A phenylalanine on one of the target's helices lies at the heart of this site, and side chains from two binder helices gather around it. The target is an HTH arsR-type domain-containing protein from an Omnitrophica bacterium, and its partner is a 66-residue minibinder.

Target: MKKEVVHLFKALSNPKRLEIIELLLRKKELPLEKISQKIRLSYKSTSKHLLLLESRGIVIRKQKSLRAFYGINEDRKICLVNILEKAKKI

Starting binder: DESLEFLIRIAKYAIVAFNLGDDPGKELVIAFMEEFFAENPELDRSPEGRRAKRIFEALVREWRNR

Predicted structure:
Amino acid sequence: MKKEVVHLFKALSNPKRLEIIELLLRKKELPLEKISQKIRLSYKSTSKHLLLLESRGIVIRKQKSLRAFYGINEDRKICLVNILEKAKKI
Amino acid sequence: DESLEFLIRIAKYAIVAFNLGDDPGKELVIAFMEEFFAENPELDRSPEGRRAKRIFEALVREWRNR
């Protein structure tokens, strides 16, 4: 839990990673192509951010046929939402 | 400026993360934010940036004096 909070905070401390996290909290799952389009980054740059988020357990990658889909790890969702929502009140 | 708005959001996330973290987690947030403030002095030119920074620093001060 203690390292988990710091990892979540550090992940939120990049503007494109924040965009990805907010997008995936609104959408259930998205393929790389849709994420890349929404945040306006190349496939390569988007993939690097998703890899980091996956390595920290924030995002889950699922292979569905020929495409990979990404979503928020449900085990992290409550803490992420808590940080984002409480910060709005400050 | 979108950059400044983002920096302010980081400071607000730090306030929340500090309150949620245990003592080792708080120390890690402090270390990150000391470097962050030094690297981003433009926060001081914004009223919202100054406010978030002051709130965080007050939390740290109170925690250290407990």

Every complex here is modeled, and every outcome is a prediction rather than a measurement. Each round makes one or more swaps in the binder and compares the result with the reference, the best design so far.

## Round 1: F32H

Problem: Is F32H predicted to improve on the starting design, our first reference?

Solution: No, they are roughly equal. On binder helix 2, F32 rests against target F9 and K10. Histidine keeps F9 and trades K10 for a hydrogen bond to target S13. Gains and losses, including some on binder helix 1, seem to cancel, and the reference stands.

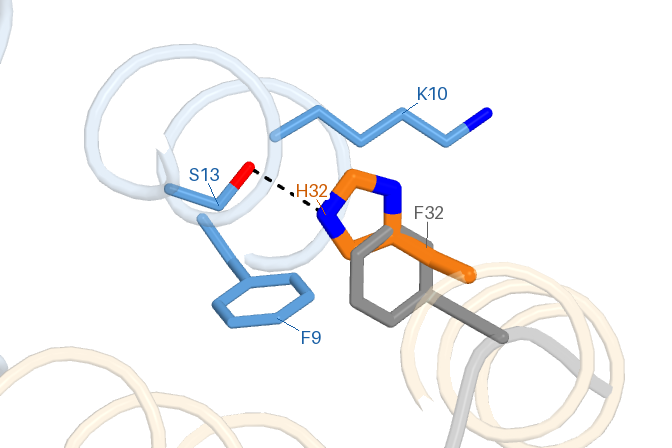
F32H, with the old side chain gray, the new one orange, and target F9, K10 and S13 blue. Only one of the repeated predictions is pictured each time, with dashes for its possible hydrogen bonds; the text counts only contacts that most of the models share.

## Round 2: F6E/L20Q

Problem: Is F6E/L20Q likely to hurt the interaction?

Solution: Yes, it likely hurts badly. Binder F6 covers target S13, N14, P15 and L18; glutamate keeps only P15 and brings negative charge near target E19. Binder Q20 gains a hydrogen bond to target N82. Lost packing and repulsion may outweigh that bond, though neither swap is tested alone.

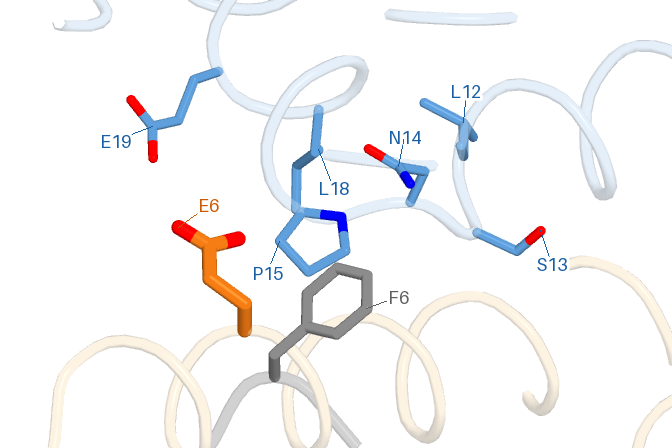
F6E beside target S13, N14, P15, L18 and E19.

## Round 3: A17W

Problem: True or false: A17W weakens predicted binding.

Solution: True, by a wide margin. The methyl group of A17, on binder helix 1, sits against target F9. With tryptophan, no reliable pose emerges, plausibly because the large ring has no room.

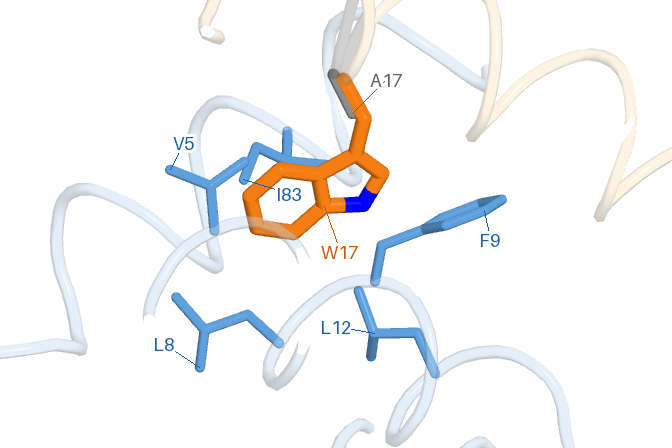
A17W among target V5, L8, F9, L12 and I83.

## Round 4: D22Y

Problem: Does D22Y help or harm modeled binding?

Solution: It harms it greatly. D22, in a binder loop, touches target K2, whereas the tyrosine variant cannot be placed with confidence. A small, acidic side chain may suit the loop or the nearby lysine.

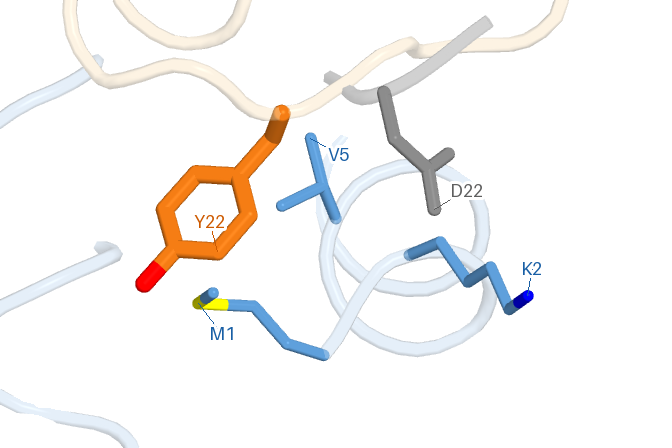
D22Y laid onto the reference pose, near target M1, K2 and V5.

## Round 5: K12E/A14D

Problem: Does K12E/A14D leave predicted affinity intact?

Solution: No, it drops steeply. Binder K12 lies against target I90, and binder A14 against target F9; the variant has no dependable pose. Burying a carboxylate beside an aromatic ring could be costly, but the charge reversal may also contribute.

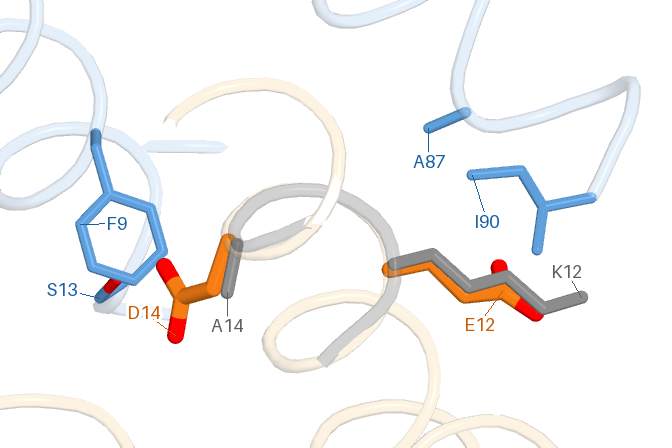
K12E/A14D laid onto the reference pose, with target F9, S13, A87 and I90.

## Round 6: M33F

Problem: Is M33F predicted to be an improvement on the reference?

Solution: No, a step backward. Binder M33 reaches target F9, but phenylalanine finds no lasting contact, and binder F6 loses target L18. Flexible methionine may fit where a rigid ring cannot.

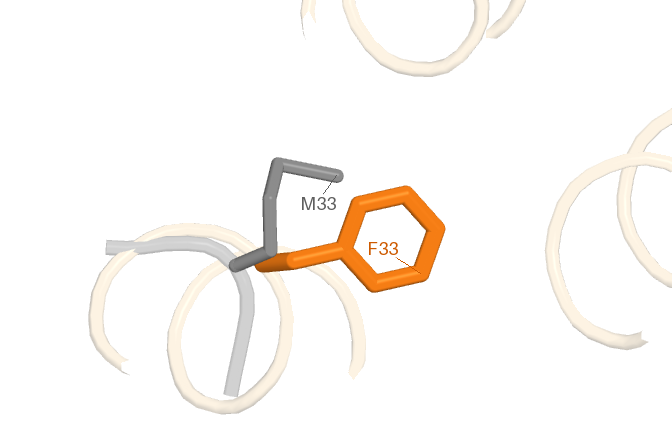
M33F, with the old binder laid onto the new pose and no target residue near enough to draw.

## Round 7: A17L

Problem: Should we expect A17L to hurt the interaction?

Solution: Yes, it likely does. Leucine keeps alanine's contact with target F9 and adds target L8 and I83. However, binder F6 loses target S13 and N14, and binder I10 loses target F9. The extra bulk may shift helix 1, so a local gain in contacts need not benefit the whole.

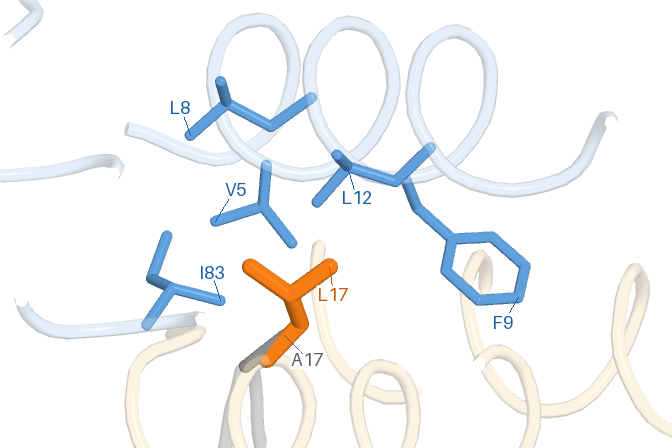
A17L among target V5, L8, F9, L12 and I83.

## Round 8: Y13F/I15F

Problem: True or false: Y13F/I15F makes a weaker binder in the model.

Solution: True, much weaker. Binder Y13 nestles among target F9, L12, L18, I83, L84 and A87, while binder I15 meets target I90. The variant's placement is uncertain, so we cannot separate the missing hydroxyl from the added bulk.

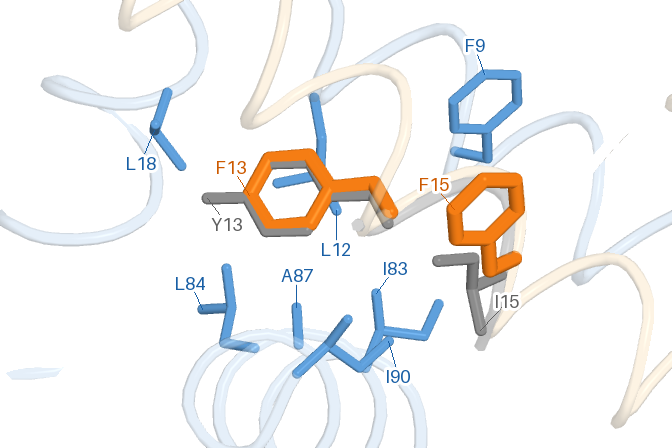
Y13F/I15F with target F9, L12, L18, I83, L84, A87 and I90.

## Round 9: D22H/P24I

Problem: Is D22H/P24I expected to help or harm binding?

Solution: To harm it severely. Binder D22 contacts target K2, which binder P24 only grazes, and the variant yields no trustworthy pose. Replacing aspartate and proline might disturb the turn into helix 2, though their separate effects are unknown.

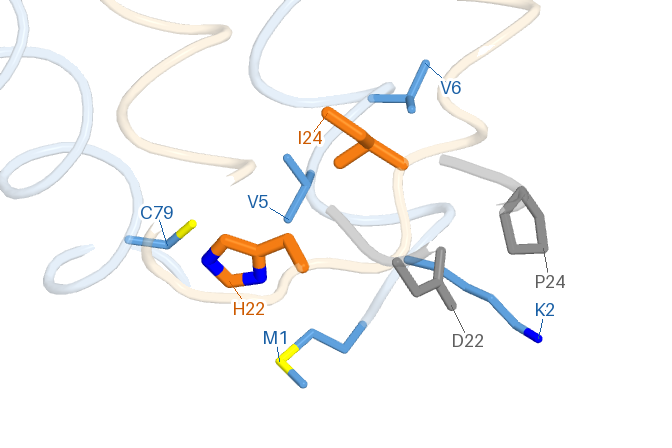
D22H/P24I laid onto the reference pose, near target M1, K2, V5, V6 and C79.

## Round 10: Y13V

Problem: Does Y13V leave computed affinity where it is?

Solution: No, it increases, and this variant becomes the reference. Of the broad hydrophobic patch that tyrosine touches, valine keeps only target L12. Nearby contacts rearrange: binder R9 gains target L18, binder F6 trades target S13 and N14 for E19, and binder I10 loses target F9. The smaller side chain may let helix 1 settle better, even though binder E2 now approaches the like-charged target E19.

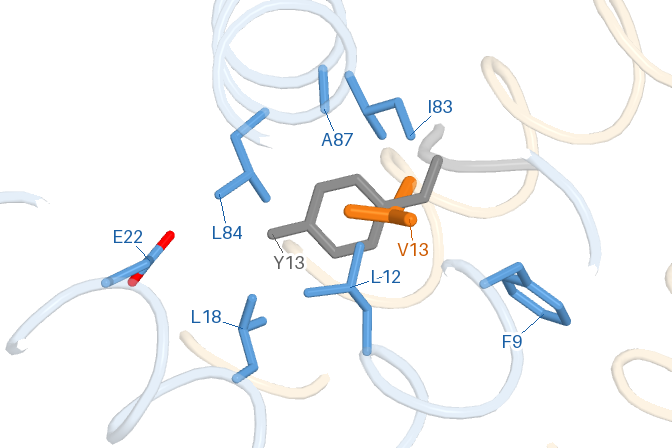
Y13V with target F9, L12, L18, E22, I83, L84 and A87.

## Round 11: L20E

Problem: Is L20E predicted to improve on the new reference?

Solution: No, it comes out about level and is not kept. Binder L20 leans on target V5, while glutamate instead forms a salt bridge with target K86. The ion pair may just repay the lost hydrophobic contact.

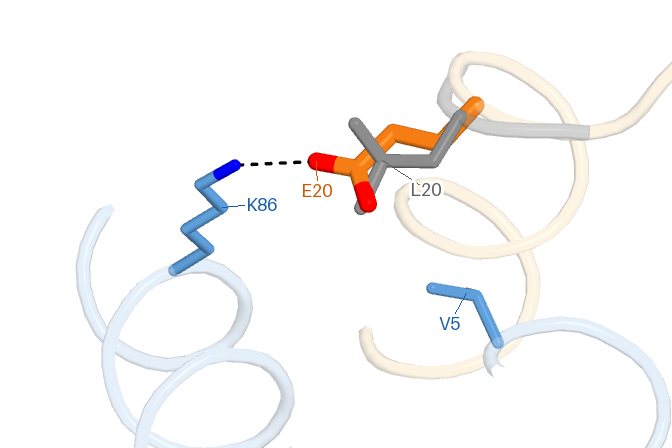
L20E with target V5 and K86.

## Round 12: A17G

Problem: Is A17G likely to hurt the interaction?

Solution: Yes, it probably does. Binder A17 touches target F9, but glycine merely brushes target V5, and it generally destabilizes helices. Since leucine and tryptophan also lose ground, this spot appears sized for alanine.

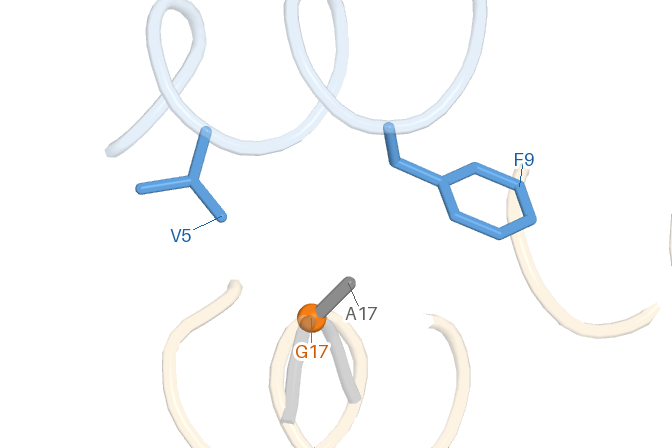
A17G beside target V5 and F9.

## Round 13: V29Y

Problem: True or false: V29Y weakens modeled binding.

Solution: True, and sharply. V29, on binder helix 2, meets target F9. Tyrosine keeps that contact and adds target V5, while binder K12 gains a hydrogen bond to the backbone of target I90 and binder L20 reaches target I83. These contacts do not explain the decline.

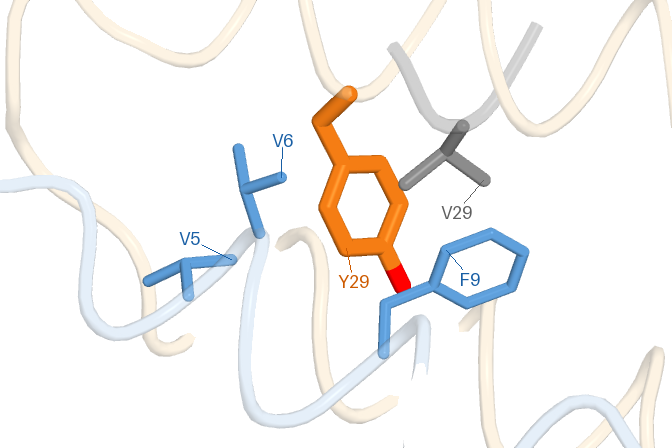
V29Y beside target V5, V6 and F9.

## Round 14: D22Y

Problem: With Y13V in place, does D22Y help or harm predicted binding?

Solution: It again does great harm, leaving no convincing pose. Binder D22 now scarcely reaches target K2, which suggests that its value lies more in shaping the loop than in direct contact.

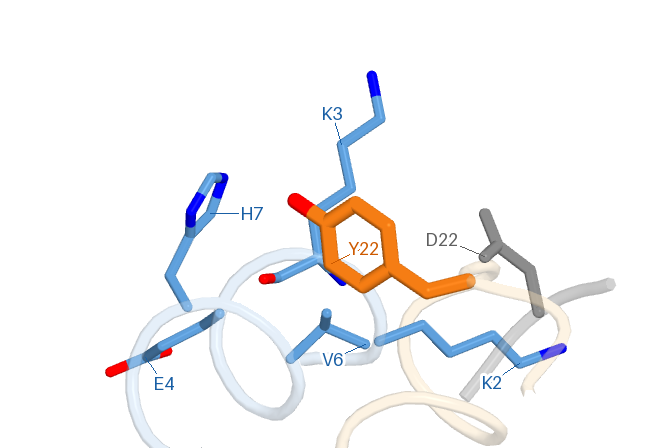
D22Y laid onto the reference pose, near target K2, K3, E4, V6 and H7.

## Round 15: V16N

Problem: Does V16N leave expected affinity intact?

Solution: No, it falls a long way. Binder V16 fits against target I83, K86 and A87, and the asparagine variant has no reliable placement. A polar amide probably suits this largely nonpolar surface poorly.

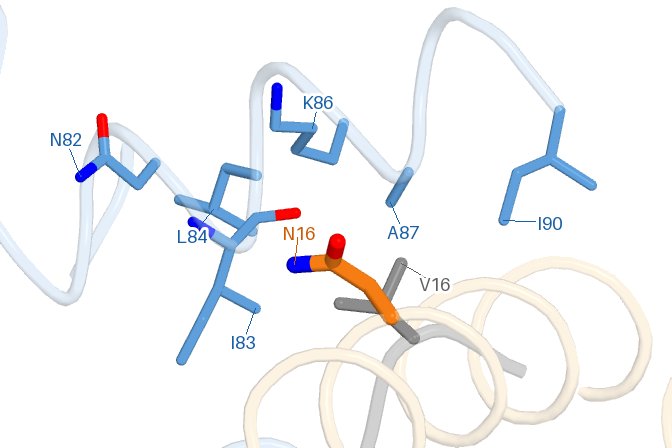
V16N with target N82, I83, L84, K86, A87 and I90.

## Round 16: L7F/V29S

Problem: Is L7F/V29S predicted to improve on the reference?

Solution: No, it is a large step backward. Either side chain at binder position 7 only skims target P15, while serine nearly gives up valine's contact with target F9. Binder I10 also loses target N14. Thinner packing on F9 is a plausible cause, but the swaps are not separated.

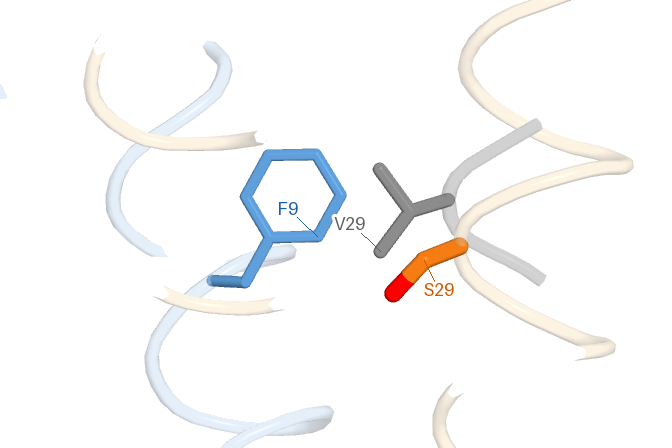
V29S beside target F9.

## Round 17: G21A

Problem: Should we expect G21A to hurt the interaction?

Solution: No, it should actually help, and it joins Y13V in the reference. In the binder loop, G21 is only marginally in touch with target K2 and V6, and alanine with V6 alone; binder R9 loses target L18. The contacts do not account for the gain, though alanine may stiffen the loop.

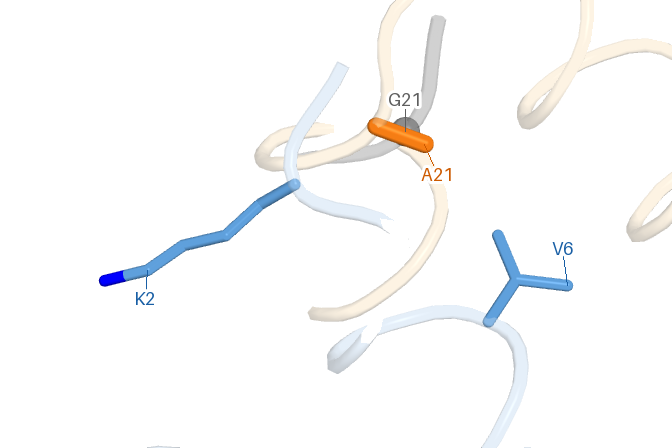
G21A near target K2 and V6.

## Round 18: R9K/F32H

Problem: True or false: R9K/F32H weakens predicted binding.

Solution: False, it strengthens it, and both swaps are kept. Binder K9 preserves arginine's salt bridge to target E22 and adds packing against target L18. Binder H32 retains phenylalanine's contacts with target F9 and S13 and adds a hydrogen bond to S13. F32H alone is neutral in round 1, but in a different background, so neither swap can claim the credit.

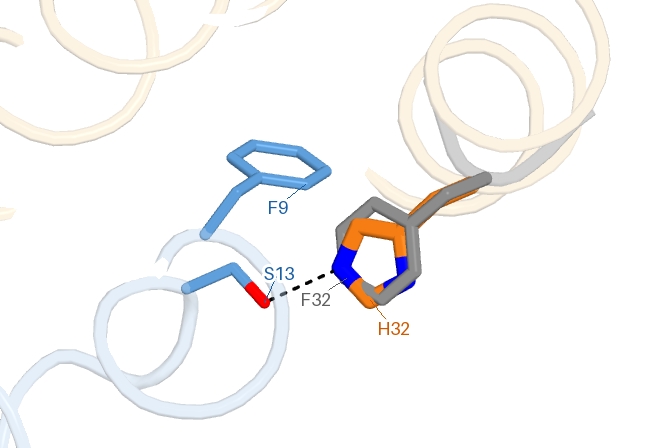
F32H beside target F9 and S13.

## What the target wants

The best design carries R9K/Y13V/G21A/F32H and is predicted to bind far better than the start, with a confidently modeled interface.

Final binder: DESLEFLIKIAKVAIVAFNLADDPGKELVIAHMEEFFAENPELDRSPEGRRAKRIFEALVREWRNR

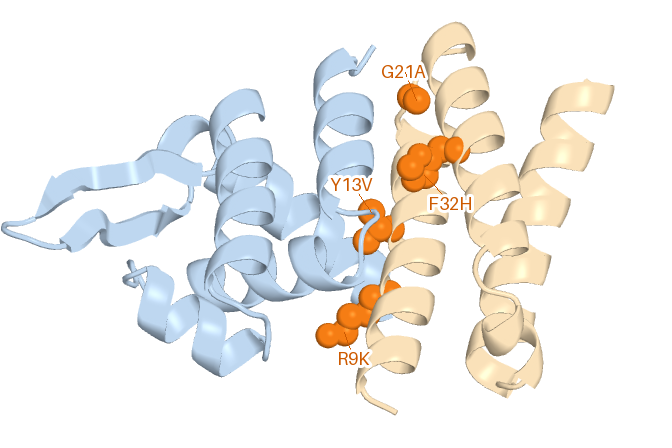
The final complex, with the target pale blue, the binder pale orange, and side chains that differ from the start as orange spheres.

The predictions favor surrounding target F9 with closely fitted binder side chains: small A14 and A17, compact V29, flexible M33, and a ring at 32, where histidine can also bond to target S13. Along binder helix 1, they favor nonpolar F6 over target P15 and L18, valine rather than tyrosine at 13 against target L12, and nonpolar V16 against target I83 and A87. A positive side chain at binder position 9 pairs with target E22, and the binder loop does best with A21 and D22.

They argue against resizing binder A17, putting aromatic rings at binder positions 22, 29 or 33, and making position 16 polar. Paired swaps also caution, less certainly, against acidic residues at binder positions 6 and 14. On this surface, the predictions seem to reward a side chain that fits over one that simply touches more.